Mutational analysis of a minibinder against a nucleoside 2-deoxyribosyltransferase

The starting design was a 71-residue minibinder that laid two helices against a nucleoside 2-deoxyribosyltransferase from Hyphomicrobiales. All structures were models, and all binding effects were predicted from them rather than measured.

Target sequence: MTSIYLAGPEVFLPGAVEMGRRKSALCAKYGFRGLYPLDAEFSGQESEGLSKQIFASNVGLIRACDAIIANLTPFRGPSADAGTVFEVGFAFGVGKPVFAFSNRIDPYLARVRCSHGPLVEKDGQFFARDGMSVENFGLSDNLMIDEAIRAQGREIVAQEVEELRLFTDLGAFEECLRQASRHFN

Starting design: GKPPEEMTISQLADAILAALYEIAELFRSGDKSAAVKRRIAELLERISALLPEFEMKIDERERRGDKPSDD

Folding the sequences together gives this model.
């Protein structure tokens, strides 16, 4: 059975276990086996070497699986969850098909404007209040993320969902499953 | 069950995930008893025993050029 590693910030939800169940059930609907880590449940626990074992386990699961589906919805800022971004980069680097979605449609520049206030434009470049330039390629996130997915002939599946469902809506996730179904069948 | 060296990549992945899920459940319970702490330690030790075999079998599959979905 084709296996898919399920990456995303849903692991930080109070209902992370139920979200894992829902994602796994949707995977099964398309004939896939979902591999859903629960690594956020381990945060703050007293166990030596726990983060190292979780890291080794998750890297192994990505290497073992047939593909990854990544939730790139902006998390605690204008960009996707850092752990998820690492997993996308790693999966891409080891030759795994990467399917990705976001529950926001705004380009990266717009989200920085929202989170960091008005931007100053000078000579075609945008600058935030901290004086640092802001990437502006009209992409969903950092170019390294968007271009990794485009390099495989796909786009980030984007939708706009209301705030209460930002991390629980699975419509775009299911579209990634339809993409995966077309890829493997 | 089986010794790790007798398990397939899929069986090793299942065993690692099952151990992580049980640890997560025990942490979520909030139970700080010695028995629960011992069980968590046992599960972590099991993952430590499984990981080298899991990694080795994946390395061998990649060296052979076999695909994950050749099940």
């Amino acid at each position: 059975m084709t296996s898919i590693y399920l990456a995303g910030p849903e692991v930080f939800l109070p209902g992370a276990v139920e979200m894992g169940r829902r994602k796994s059930a949707l995977c099964a609907k398309y004939g896939f086996r979902g591999l859903y880590p629960l690594d956020a449940e381990f945060s703050g626990q007293e166990s030596e070497g726990l983060s190292k074992q979780i890291f080794a386990s998750n890297v192994g699961l990505i290497r073992a699986c047939d593909a990854i589906i990544a939730n790139l919805t902006p998390f605690r800022g204008p960009s996707a969850d850092a752990g998820t971004v690492f997993e996308v980069g790693f999966a891409f680097g080891v030759g795994k098909p990467v399917f990705a979605f976001s529950n926001r449609i705004d380009p990266y520049l717009a989200r920085v404007r929202c989170s960091h206030g008005p931007l100053v434009e000078k000579d075609g470049q945008f600058f935030a209040r901290d004086g640092m330039s802001v990437e502006n390629f009209g992409l969903s996130d950092n170019l390294m993320i968007d271009e990794a997915i485009r390099a495989q002939g796909r786009e980030i599946v984007a939708q706009e969902v209301e705030e209460l469902r930002l991390f629980t809506d699975l419509g775009a996730f299911e579209e990634c499953l339809r993409q995966a179904s077309r890829h493997f069948n | 069950g089986k010794p790790p060296e007798e398990m397939t990549i899929s069986q090793l992945a299942d065993a690692i995930l099952a151990a992580l899920y049980e640890i997560a459940e025990l942490f979520r319970s909030g139970d700080k008893s010695a028995a629960v702490k011992r069980r968590i330690a046992e599960l972590l030790e099991r993952i430590s025993a499984l990981l080298p075999e899991f990694e080795m079998k994946i390395d061998e599959r990649e060296r052979r050029g076999d695909k994950p979905s050749d099940d």

Helix 1 ran from target Arg33 across target Leu35, Leu38 and Phe42, while helix 2 followed the target helix from Gln53 to Ala64. Each step mutated the parent, the best design up to that point. Residues below belong to the binder unless assigned to the target.

Step 1. In helix 2, Leu44, whose backbone hydrogen-bonded to target Gln53, went to Asn, and Glu62, salt-bridged to target Arg63, went to Arg. There was reason to expect weaker binding, and the parent was kept. Asn44 preserved the backbone bond, but Arg62 faced a like charge, a plausible cause that was not tested alone.

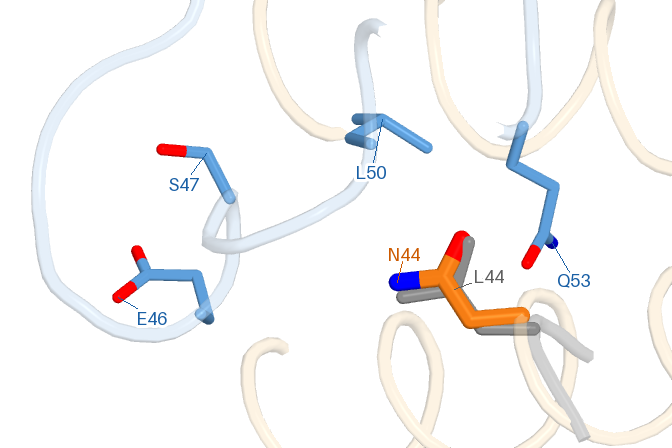
Leu44 to Asn near target Ser47, Leu50 and Gln53, with the old side chain gray, the new one orange and target residues blue. The close-ups each come from a single predicted structure, whose polar contacts are dashed; the text goes by what most predictions agree on, which may be fewer bonds.

Step 2. Glu62 to Lys, opposite target Arg63, was paired with Asp71 to Lys at the C-terminus, which had no stable target contact. The predicted outcome was a loss of affinity, and both were dropped. Neither lysine engaged the target, suggesting that the lost salt bridge mattered.

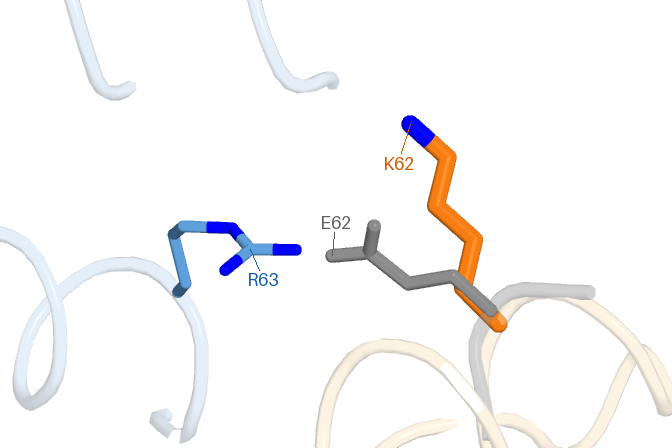
Glu62 to Lys beside target Arg63.

Step 3. Ile58, lying in helix 2 against target Gly60, Arg63 and Ala64, was mutated to Leu. Introduced into the parent, this produced a predicted gain in binding and was carried forward. Leu58 touched the same residues, so the contacts did not explain the gain; branching farther from the backbone may have suited the helix.

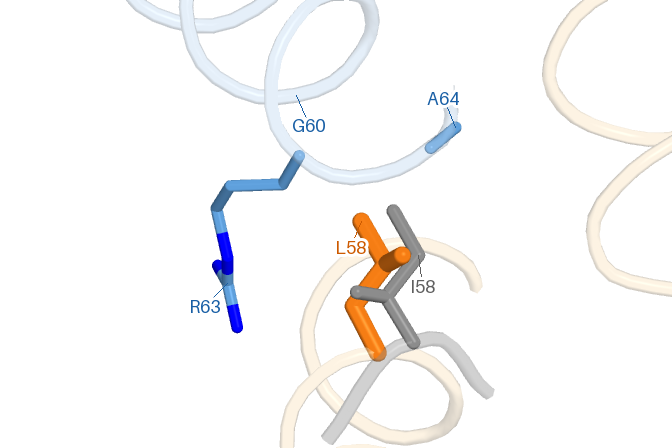
Ile58 to Leu against target Gly60, Arg63 and Ala64.

Step 4. Ile16 in helix 1, which grazed target Ser57, became His. The modelled binder was less potent at binding than the parent and was set aside. His16 hydrogen-bonded to target Ser57, but in these surroundings the bond may not have repaid the cost of stripping water from a polar ring.

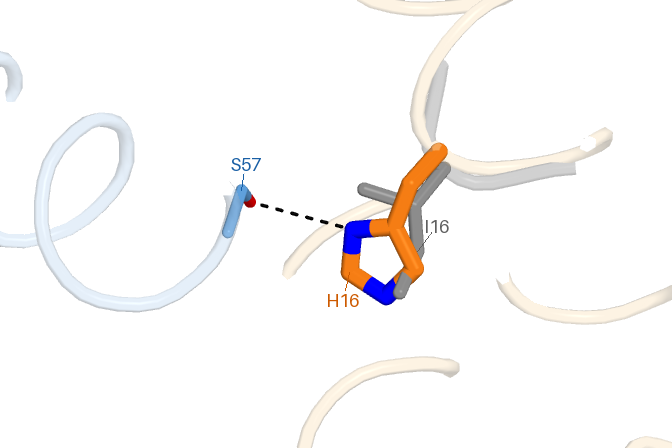
Ile16 to His beside target Ser57.

Step 5. Leu51 to Phe and Leu58 to Asp altered helix 2, where the former met target Ala56 and the latter target Gly60, Arg63 and Ala64. Swapped into the parent, they severely impaired predicted binding and were discarded. The binder could not be placed reliably; crowding at 51 or a buried charge at 58 may have been responsible.

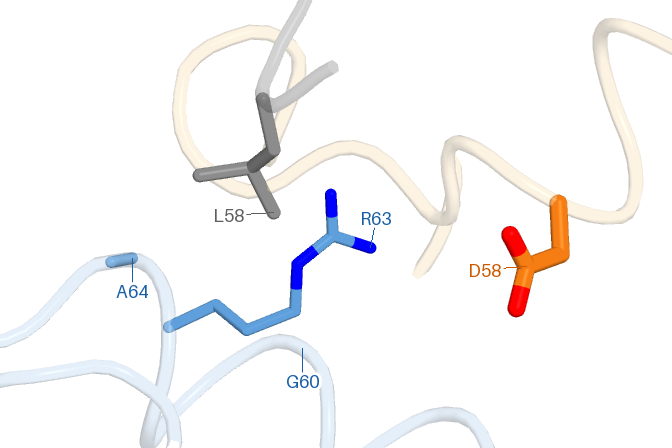
Leu58 to Asp, overlaid on the parent's pose, with target Gly60, Arg63 and Ala64.

Step 6. Phe54 in helix 2, which covered target Gly60 and Ala64, was mutated to Thr. Binding was expected to weaken, so the parent stood. Thr54 made no lasting contact, and Leu58 lost target Gly60. Such small target residues probably needed a large side chain to reach them.

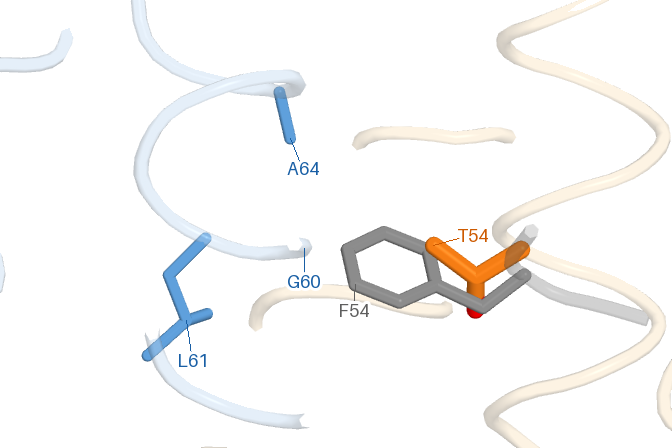
Phe54 to Thr facing target Gly60, Leu61 and Ala64.

Step 7. Leu44, bonded through its backbone to target Gln53, became Ile. The prediction was essentially no change in affinity, and Leu44 stayed. The bond persisted, consistent with a main-chain contact indifferent to which isomer was present.

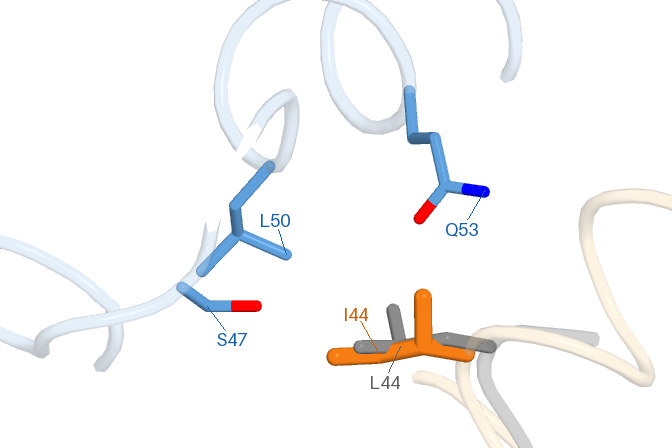
Leu44 to Ile near target Ser47, Leu50 and Gln53.

Step 8. Phe54, over target Gly60 and Ala64, went to Val, and Arg61, hydrogen-bonded to the backbone of target Arg63 and close to target Lys96, went to Asp. Together they produced a large computed loss in binding and were rejected. No dependable binding mode emerged. Losing the ring plausibly contributed, as in step 6, though the effects were not separated.

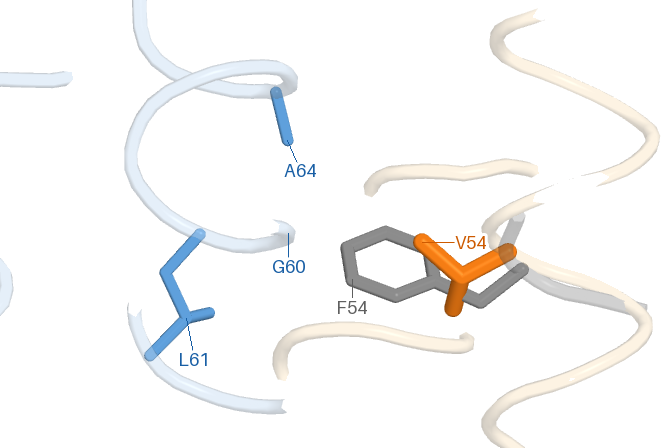
Phe54 to Val, overlaid on the parent's pose, with target Gly60, Leu61 and Ala64.

Step 9. Lys32 to Trp, in a loop that brushed target Gln45, accompanied Phe54 to Leu, over target Gly60 and Ala64. The pair was predicted to render the binder far less potent at binding and was not retained. Trp32 rested against target Gln45, while Leu54 kept only target Gly60. Reduced coverage was again a likely cost, although Trp32 may have added to it.

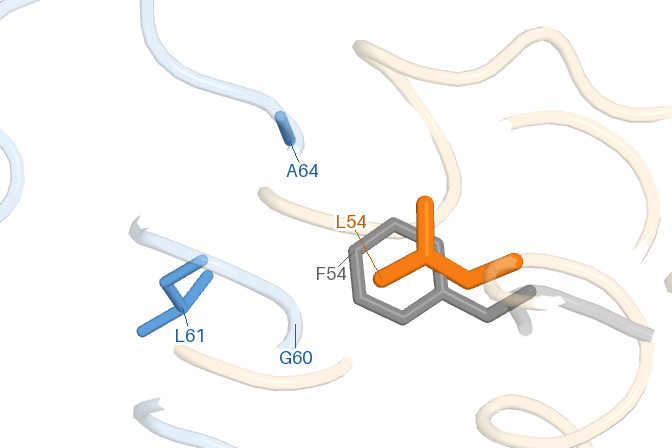
Phe54 to Leu opposite target Gly60, Leu61 and Ala64.

Step 10. Leu20 in helix 1, touching target Phe42, became Phe, and Leu44, backbone-bonded to target Gln53, became Gln. These swaps boosted predicted binding and defined the new parent. Phe20 spanned target Phe42, Gln53, Ile54 and Ser57. Gln44 added hydrogen bonds to target Ser47, Gln53 and the Glu48 backbone, and touched target Leu50. The broader ring, the polar network or both could have supplied the gain.

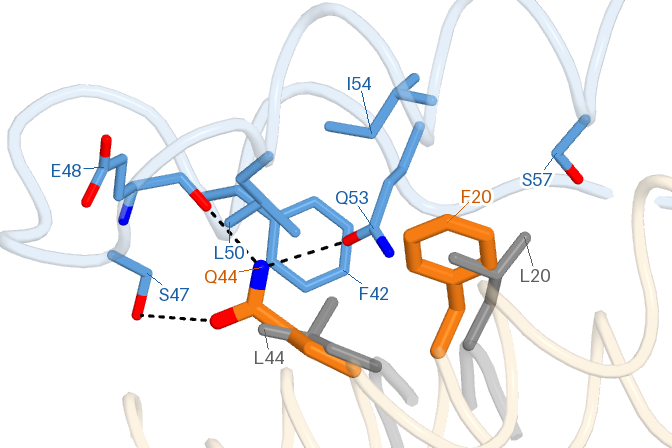
Leu20 to Phe and Leu44 to Gln among target Phe42, Ser47, Glu48, Gln53, Ile54 and Ser57.

Step 11. Ile16 to His, at the edge of target Ser57, was combined with Arg28 to Gln, at a helix 1 position salt-bridged to target Glu41. There was reason to expect stronger binding, and both were carried forward. His16 now lay against target Ser57 as well as hydrogen-bonding to it, and Gln28 touched target Glu41 without the bridge. Given step 4, either Gln28 drove the gain or the changed surroundings, perhaps Phe20, suited histidine better.

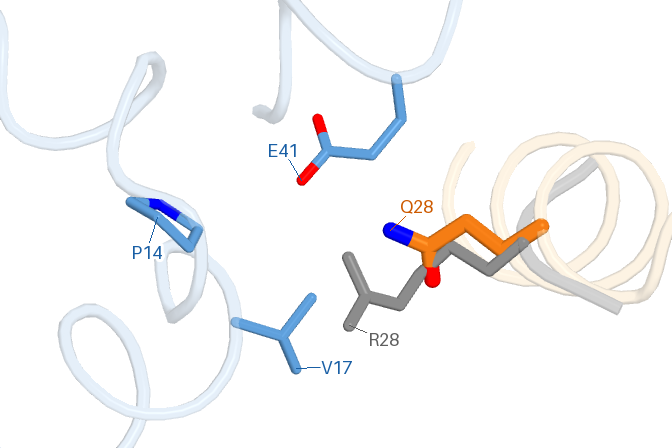
Arg28 to Gln near target Pro14, Val17 and Glu41.

Step 12. Phe27 in helix 1, nestled against target Phe42, Gln45 and Leu50, went to Ala, and Ile40 in helix 2, skimming target Ser47, went to Glu. The predicted outcome was lower affinity, and neither was kept. Glu40 hydrogen-bonded to target Ser43, but Ala27 only grazed target Glu41, and Phe20 lost target Gln53 and Ser57. The missing ring probably outweighed the new bond.

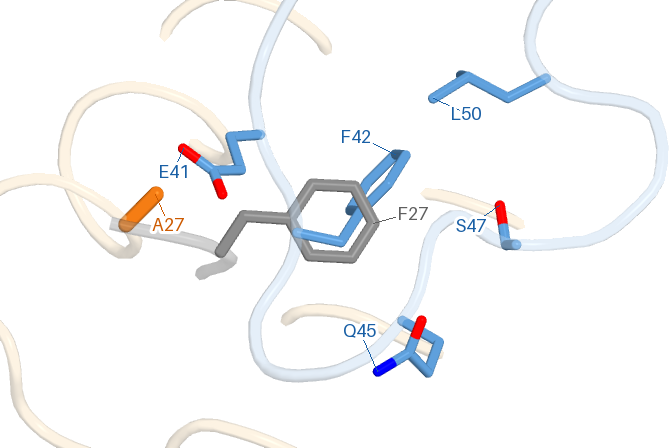
Phe27 to Ala with target Glu41, Phe42, Gln45 and Leu50.

Step 13. Leu17 in helix 1, seated among target Leu35, Pro37 and Leu61, was mutated to Val. In the parent, this produced a loss in modelled binding and was abandoned. Val17 reached only target Leu61, apparently being too short to fill this hydrophobic patch.

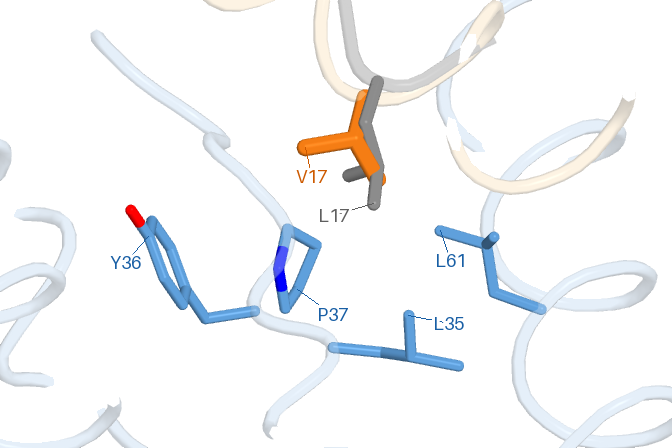
Leu17 to Val near target Leu35, Pro37 and Leu61.

Step 14. In helix 2, Ile47, against target Gln53, became Tyr, and Leu58, against target Gly60, Arg63 and Ala64, reverted to Ile. The variant was computed to bind far less potently, and the parent remained. Both positions kept their partners, although contacts shifted around His16 and Phe20. Undoing step 3 probably cost something, and the bulky tyrosine may have disturbed its neighbors.

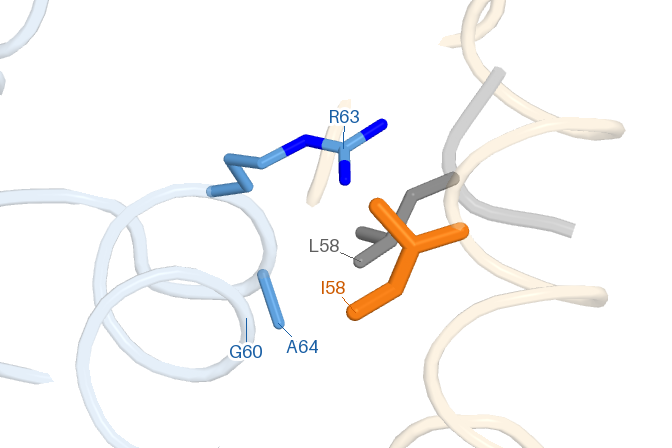
Leu58 to Ile against target Gly60, Arg63 and Ala64.

Step 15. Ile40, in marginal contact with target Ser47, was mutated to Phe. The swap did not appreciably alter predicted binding and was not adopted. Phe40 settled against target Ser47, but packing was lost at Gln28 and Gln44, possibly cancelling any benefit.

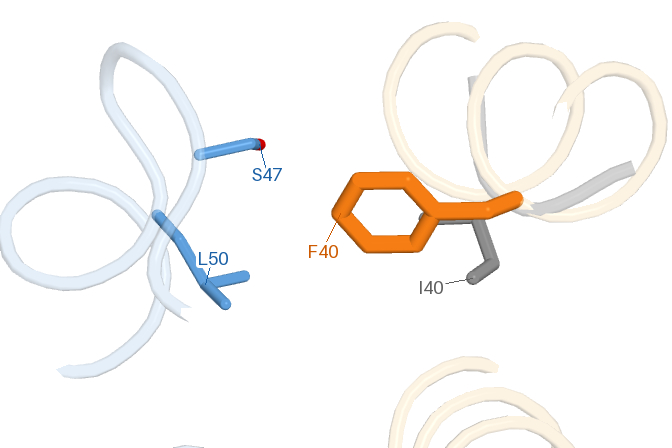
Ile40 to Phe beside target Ser47 and Leu50.

Step 16. Phe27, against target Phe42, Gln45 and Leu50, went to Gln, and Ser69 in the tail, lightly touching target Asp66, went to Tyr. Much weaker binding was expected, and both were dropped. Tyr69 reached target Ser3 and Ala64, whereas Gln27 merely brushed target Glu41 and Leu50. As in step 12, the lost aromatic packing was the likelier cause.

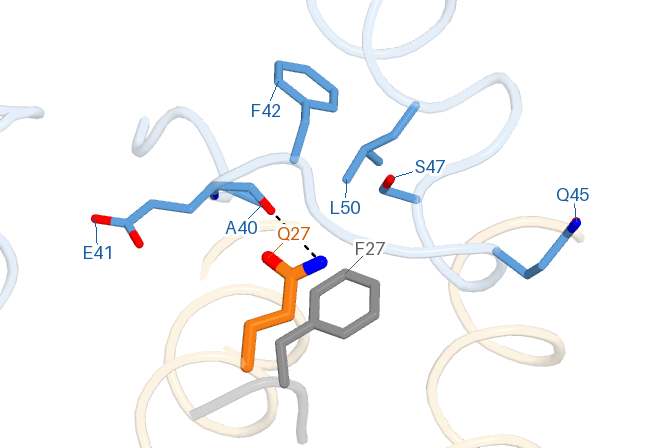
Phe27 to Gln with target Glu41, Phe42, Gln45 and Leu50.

Step 17. Asp14 in helix 1, salt-bridged to target Arg33, became Lys, and Pro68 in the tail, resting on target Cys65 and Asp66, became Ala. The prediction was a loss of affinity, leaving the parent in place. Lys14 put a positive charge beside target Arg33, and Ala68 kept only target Asp66; either could have hurt.

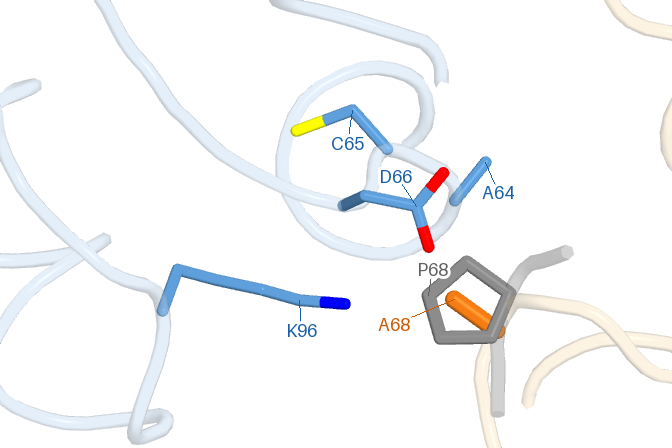
Pro68 to Ala near target Cys65 and Asp66.

Step 18. Phe20, spanning target Phe42, Gln53, Ile54 and Ser57, went to Ala, and Glu62, paired with target Arg63, went to Asp. Introduced together, they produced a large predicted loss in binding and were discarded. Asp62 preserved the salt bridge while Ala20 scarcely reached target Phe42, pointing to the vacated space as the probable cause.

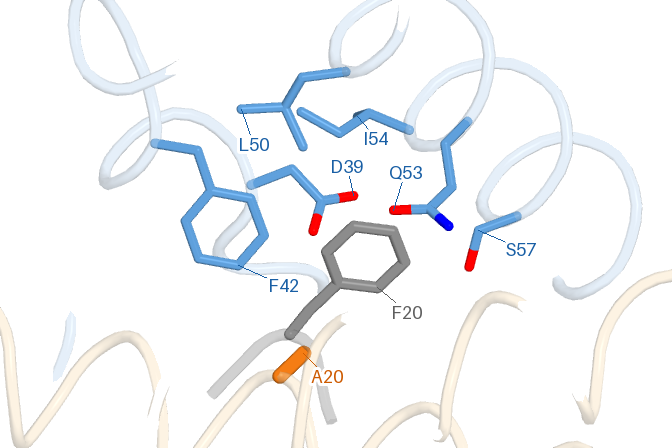
Phe20 to Ala among target Phe42, Gln53, Ile54 and Ser57.

The best design came from step 11 and was predicted to bind far better than the start. It carried Ile16 to His, Leu20 to Phe, Arg28 to Gln, Leu44 to Gln and Ile58 to Leu.

Final design: GKPPEEMTISQLADAHLAAFYEIAELFQSGDKSAAVKRRIAELQERISALLPEFEMKLDERERRGDKPSDD

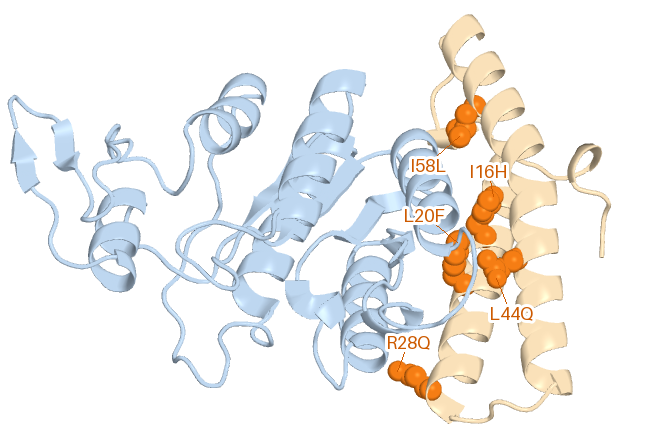
The final complex, with the target pale blue, the binder pale orange and side chains that differ from the start as orange spheres.

Overall, the predictions favored large hydrophobic side chains at the center of the interface. On helix 1, these were Phe20 and Phe27 around target Phe42, and Leu17 reaching target Leu35, Pro37 and Leu61. On helix 2, Phe54 and Leu58 covered target Gly60 and Ala64. Single mutations supported the choices at 17, 54 and 58, whereas the evidence at 20 and 27 came from pairs.

Around that center, the predictions favored acidic residues at 14 and 62, opposite target Arg33 and Arg63, and a hydrogen-bonding Gln44 near target Ser47 and Gln53, all inferred from paired mutations. His16 was favored only in the later parent, alongside Gln28. Designs fared worse in the models when they shrank the central side chains or made them polar, set positive charges against those target arginines, or included aromatic rings at 47 or 51. New contacts at the rim did not make up for lost central packing.